Engineer: The target is a YubB ferredoxin-like domain-containing protein from Deinococcus.

Target sequence: MTNWCQNRLEVSGPTPLLGAWRAAQQGASPGQVGGRSQALSFHAQLPAPPDAPGPHRARRSSDETQRLGLLLTGHADPTPDLPLDSVSWRILHWGCSGDAAHVTLTSLPERLTLEFLTPWGPPLAWLQAVATAWPALGFELRGIEPGNELYVHVRILNGRVQHSEERAPTGQELLEWGYEPDDA

Starting minibinder: EVRQGRLTKYNLRIHLELLKLIVSGSEYEAKVEELLKRLEKAKTQEEVKEIYRELLRTLIEFFKEAPDGERVVENLRKQLANVGNGEIPPLNPQ

The two are predicted to dock like this:
């Protein structure tokens, strides 16, 4: 059973810019059966490389392993030539291993609300990249995944983080998001 | 110099998923899966810090046996000594 994180993303700003942003995020998730367009695809703005073969990935060289070690200690940045499979690339560049699922869009004149699922956690890396690319829009994300004791709240204005919170969800938040209170 | 971000369950989870990739097929894979399960249940910053310390110790043991691993081991030891500061290198692409 996949541990789904529920996300609610609110995007605010001038109506024409919201329209452009909405069109830019719409798309299909390549590599999935059916490939149907949805209101939000992380791939639309940040295209992932093609899927690697299943869990039996080709062995990494000593140099590649060392570069991953340096990445984990903050002595290297991800580079295009870093030999990441698609899942690892998505974890680094989106913040979760899969594209948005079960997307619902609600549109108001100067506000879009997107509700969607992600595996295991919210797409915080994707959100920062999008907010940086669209600095005239405001972004507010709430994500909840009770199996990880996870509730996040991020607000970004002018491409800069204004609020960033990570903690366990409260009983009230569990109820508001459709969970039973004992799940806390 | 060396970038540091806030140590959170979310940021540590990303590190653990990448560590799982690094140690895939080795004797350390089961330890990483154990740490991921513990992280899911962690409720305090001190629990998160202890999981991060175990991640770093696992990396140190892995890279001690790797060719050219000495630089990585030295960097890991420095990070391990500073876990109490509540920091972890961010793995942002940008």
């Amino acid at each position: 059973m996949t541990n789904w994180c529920q996300n609610r993303l609110e995007v605010s700003g001038p109506t024409p810019l919201l329209g452009a942003w909405r069109a830019a995020q719409q798309g299909a998730s390549p590599g999935q059966v059916g490939g149907r367009s949805q209101a939000l695809s992380f791939h639309a703005q940040l295209p992932a490389p093609p899927d690697a073969p299943g869990p039996h990935r080709a062995r990494r060289s000593s140099d590649e392993t060392q570069r991953l070690g340096l990445l984990l200690t903050g002595h290297a940045d991800p580079t295009p030539d870093l030999p990441l499979d698609s899942v690892s690339w998505r974890i680094l560049h989106w913040g979760c291993s899969g594209d948005a699922a079960h997307v619902t869009l609600t549109s108001l004149p100067e506000r879009l609300t997107l509700e969607f699922l992600t595996p295991w956690g919210p797409p915080l890396a994707w959100l920062q990249a999008v907010a940086t690319a669209w600095p005239a829009l405001g972004f507010e994300l709430r994500g909840i995944e009770p199996g990880n004791e996870l509730y996040v709240h991020v607000r970004i204005l002018n491409g800069r983080v204004q609020h960033s919170e990570e903690r366990a969800p409260t009983g009230q938040e569990l109820l508001e998001w459709g969970y039973e209170p004992d799940d806390a | 110099e060396v970038r540091q971000g806030r140590l959170t369950k979310y940021n540590l989870r990303i590190h653990l998923e990448l560590l799982k990739l690094i140690v895939s097929g080795s004797e350390y894979e089961a330890k990483v899966e154990e740490l991921l399960k513990r992280l899911e249940k962690a409720k305090t910053q001190e629990e998160v810090k202890e999981i991060y310390r175990e991640l770093l110790r696992t990396l140190i043991e892995f890279f001690k046996e790797a060719p050219d691993g000495e630089r990585v081991v030295e960097n890991l030891r420095k990070q391990l000594a500073n876990v109490g500061n509540g920091e972890i290198p961010p793995l942002n692409p940008q």

Analyst: All structures and outcomes here are computed predictions, untested by experiment.

Engineer: Binder N75, in helix 4, rests against target T73 and H75. Will the target be bound less tightly after N75T?

Analyst: No, about equally tightly in the prediction, so N75 stays. Threonine keeps both contacts and adds a hydrogen bond to T73, which apparently brings little.

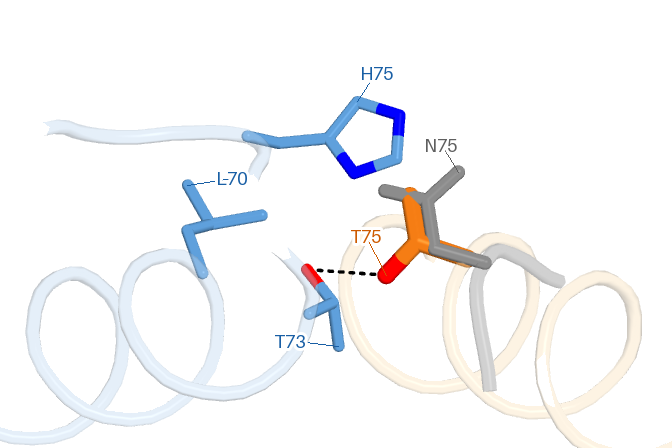
N75T near target L70, T73 and H75, with the old side chain gray, the new one orange and target residues blue. In every panel, a dashed line is a polar contact in that particular model; the discussion ignores those that don't recur across predictions.

Engineer: Binder L91, in a loop, touches target L71, L72 and L92. Does L91I leave affinity intact?

Analyst: Yes, predicted affinity is intact, and the baseline is unchanged. Isoleucine loses target L92 but still meets L71 and L72, which seems to be enough hydrophobic contact.

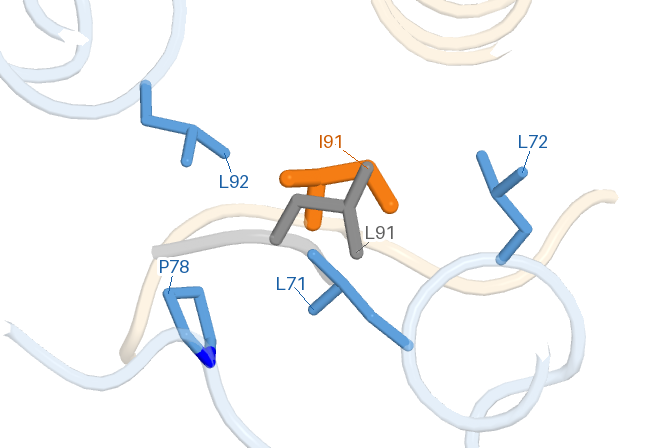
L91I beside target L71, L72 and L92.

Engineer: Binder R13, in helix 1, lies against target W120. Is R13H a stronger or weaker binder than the baseline?

Analyst: Stronger, as modelled, so R13H is carried forward. Histidine also meets W120, and its compact ring may suit the tryptophan. However, the pose shifts too, bringing binder Y10 against target L150 and binder L21 against target L68 and L84, so the benefit may be indirect.

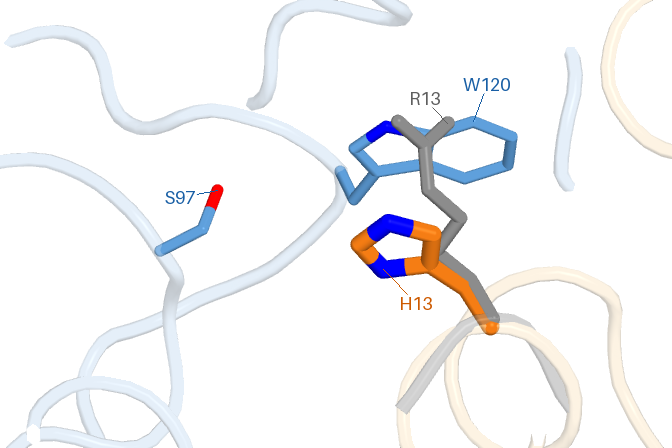
R13H near target S97 and W120, with the old binder laid onto the new pose.

Engineer: Binder D68, in a loop, hydrogen-bonds through its backbone to target Q66. Say we engineer in D68N. Gain, loss, or no real change in binding?

Analyst: No real change is predicted, and D68 stays. Asparagine makes the same backbone bond, which probably explains why removing the charge matters little.

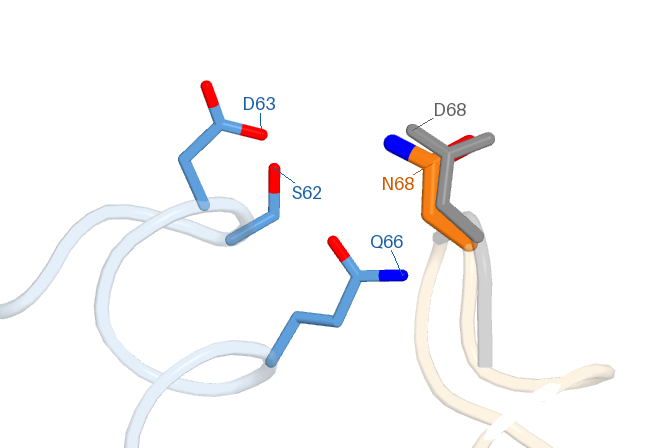
D68N with target S62, D63 and Q66.

Engineer: Binder K9, in helix 1, now contacts target W120 and N148. Can you tell me how binding shifts, if at all, with K9N?

Analyst: Predicted binding shifts sharply downward, so K9 stays. The variant cannot be placed reliably on the target, leaving its contacts unknown. Asparagine may lack the reach or the charge that lysine supplies.

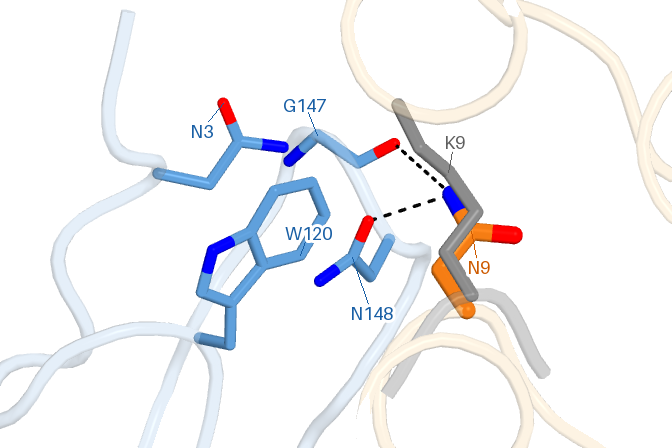
K9N near target N3, W120, G147 and N148.

Engineer: Binder N75 touches target T73 and H75, and in this baseline also hydrogen-bonds to H75. Will the target be bound less tightly after N75I?

Analyst: No, more tightly, by prediction, making the baseline R13H/N75I. Isoleucine keeps both neighbours without the hydrogen bond, while binder S24, S26 and F62 gain contacts with target R57. Since threonine makes little difference in the starting design, a larger, fully nonpolar surface may be what helps.

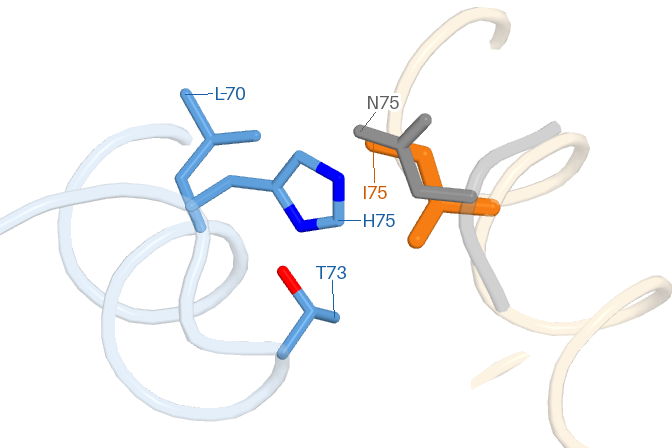
N75I beside target L70, T73 and H75.

Engineer: Back to binder K9, which lies along target W120 and N148. Does K9W leave affinity intact?

Analyst: No, computed affinity drops steeply, and K9 stays. There is no trustworthy pose to read contacts from. With both a short amide and a bulky ring faring badly, the site seems to prefer lysine's flexible chain, its charge, or both.

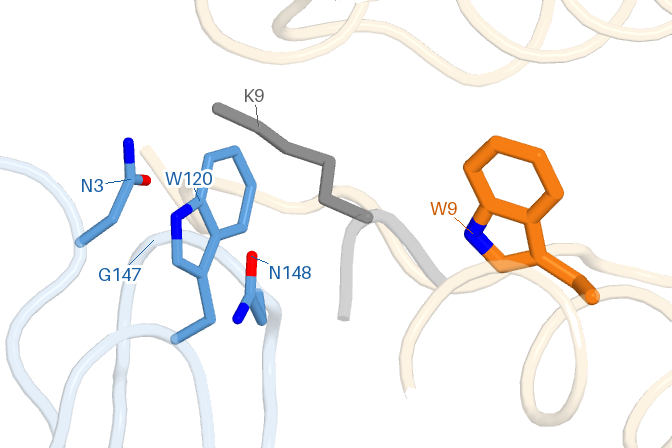
K9W laid onto the earlier design's pose, near target N3, W120, G147 and N148.

Engineer: Binder I14, in helix 1, sits against target I91. Is the I14N design stronger or weaker than the baseline?

Analyst: It is predicted to be stronger, and the baseline becomes R13H/I14N/N75I. Asparagine still touches I91, so the local contact doesn't explain the result. Changes elsewhere may contribute: binder L21 and S24 reach target H56 and binder F63 reaches target Q66, though S24 loses its bond to target R57.

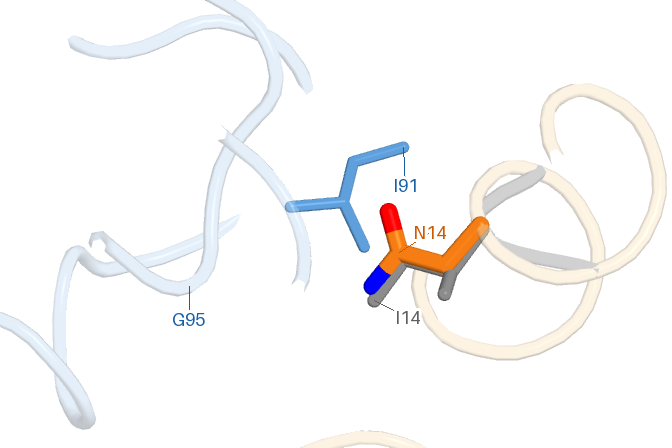
I14N with target I91 and G95.

Engineer: Binder E40, in helix 2, leans on target W120. Say we introduce E40I. Gain, loss, or no real change?

Analyst: A predicted loss, so E40 stays. Isoleucine keeps W120 and adds target M1, but the binder gives up contacts with target H56 and R57. Extra packing here may come at the cost of fit elsewhere.

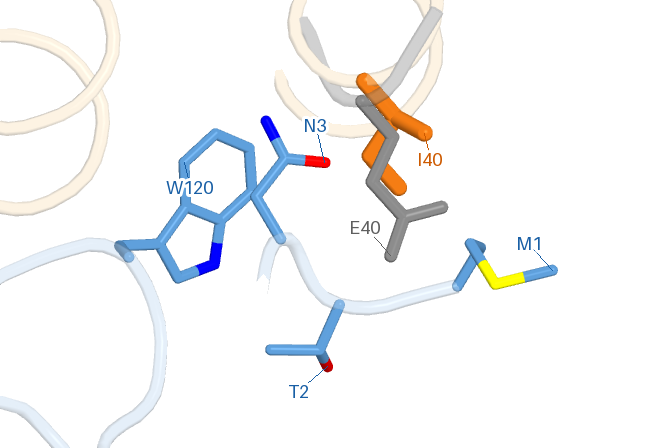
E40I near target M1, T2, N3 and W120.

Engineer: Binder I75 rests on target T73 and H75. How does binding shift, if at all, with the reversal I75N?

Analyst: It shifts downward in the model, so I75 stays. Asparagine regains its hydrogen bond to H75, but binder Q79 loses one to the backbone of target T73. This again suggests that nonpolar packing is worth more at position 75 than a polar bond.

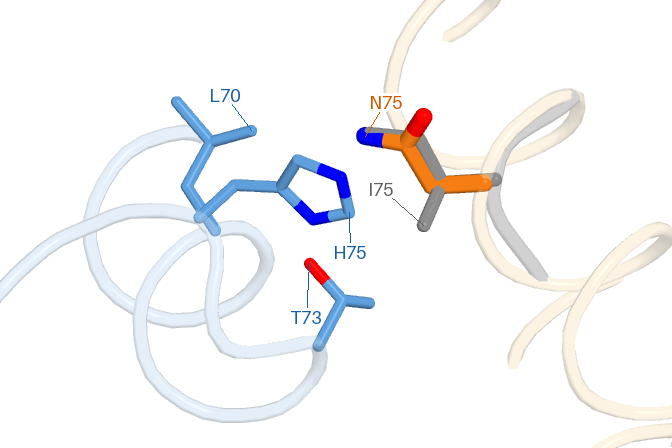
I75N beside target L70, T73 and H75.

Engineer: Binder L59, in helix 3, contacts target L72. Will the target be bound less tightly after L59R?

Analyst: Yes, less tightly in the prediction, and L59 stays. Arginine still meets L72 and adds a hydrogen bond to the backbone of target G69. That probably fails to repay the cost of putting a charge against a hydrophobic patch.

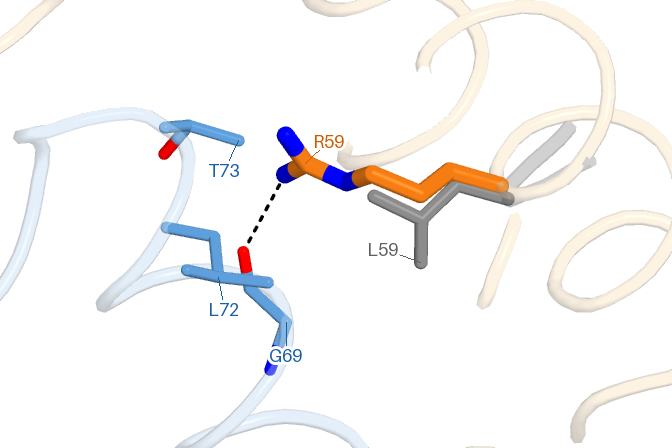
L59R with target G69, L72 and T73.

Engineer: Binder I22, in helix 1, touches target L68, and its backbone hydrogen-bonds to target R60. Does I22E leave affinity intact?

Analyst: No, expected affinity falls a long way, so I22 stays. Glutamate forms a salt bridge with R60 and still touches L68, but binder L21 loses its hold on both. Burying a carboxylate beside leucine likely costs more than the salt bridge returns.

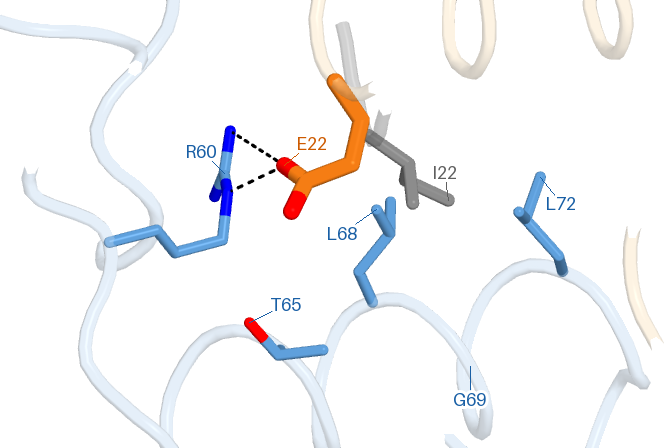
I22E near target R60, T65, L68 and L72.

Engineer: Binder D68 still has its backbone hydrogen bond to target Q66. Made on the present baseline, is D68N a stronger or weaker binder?

Analyst: Neither, it is modelled as about on par, and D68 stays. The bond to Q66 survives once more, presumably because it does not depend on the side chain.

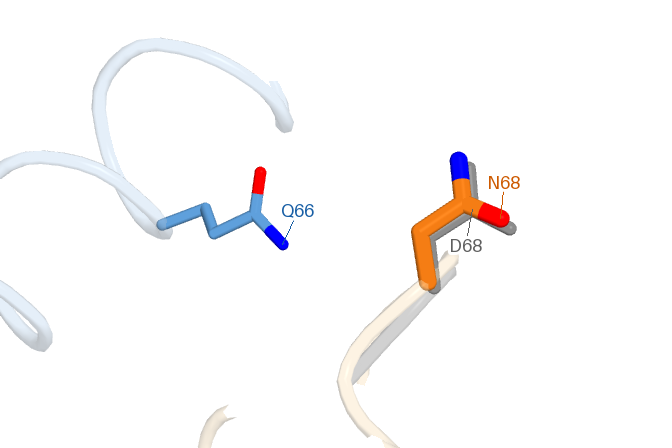
D68N beside target Q66.

Engineer: Binder L18, in helix 1, nestles against target L71 and L72. Say we put in L18S. Gain, loss, or no real change in binding?

Analyst: A large predicted loss, and L18 stays. Serine reaches only L72, and nearby binder H15, E17 and L21 also lose contacts. A small polar side chain probably leaves these target leucines poorly covered.

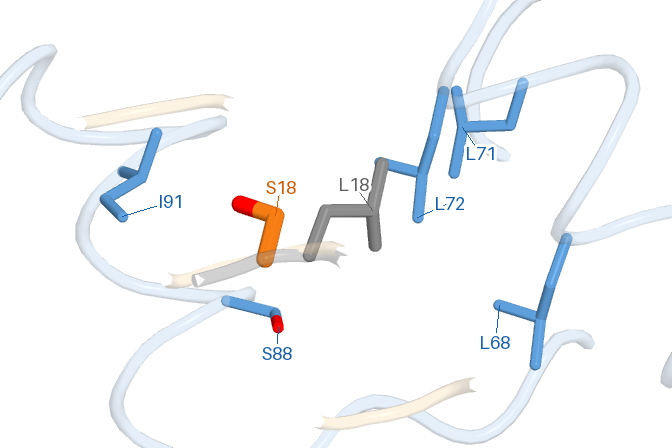
L18S with target L68, L71, L72, S88 and I91.

Engineer: Binder P93, in the C-terminal loop, touches target A125. Can you tell me how binding shifts, if at all, with P93Q?

Analyst: Computed binding doesn't shift appreciably, so P93 stays. Glutamine lies against target G74 instead, and binder L91 picks up target L72. The tail can apparently trade one contact for another at little cost.

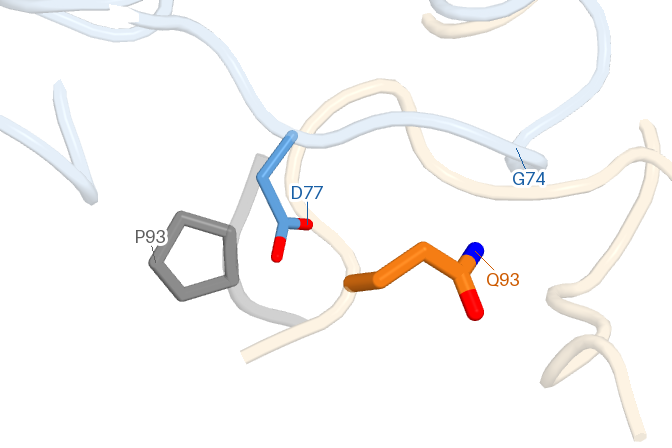
P93Q near target G74 and D77, with the old binder laid onto the new pose.

Engineer: Which design ranks best overall?

Analyst: R13H/I14N/N75I, which is predicted to be far better than the starting design and has a confidently modelled interface.

Final sequence: EVRQGRLTKYNLHNHLELLKLIVSGSEYEAKVEELLKRLEKAKTQEEVKEIYRELLRTLIEFFKEAPDGERVVEILRKQLANVGNGEIPPLNPQ

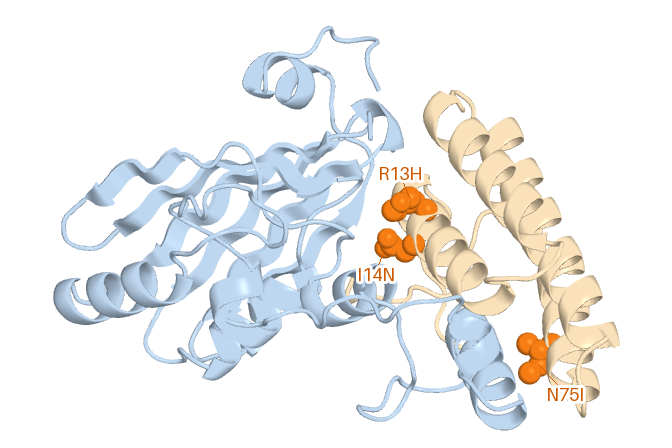
The whole final complex, with the target pale blue, the binder pale orange and the R13H/I14N/N75I side chains as orange spheres.

Engineer: What does this target want from a binder?

Analyst: The predictions favor hydrophobic cover for target L68, L71 and L72, supplied by binder L18, I22 and L59. Around target W120, they favor lysine at binder position 9, histidine over arginine at 13 and glutamate over isoleucine at 40. They also prefer nonpolar isoleucine at 75, against target T73 and H75, and asparagine at 14, although the reason there is unclear. Binder loop positions 68, 91 and 93 tolerate the edits tried.

The predictions argue against a short amide or bulky ring at 9, a small polar side chain at 18, and charges at 22 or 59, even when those charges bring a new salt bridge or hydrogen bond.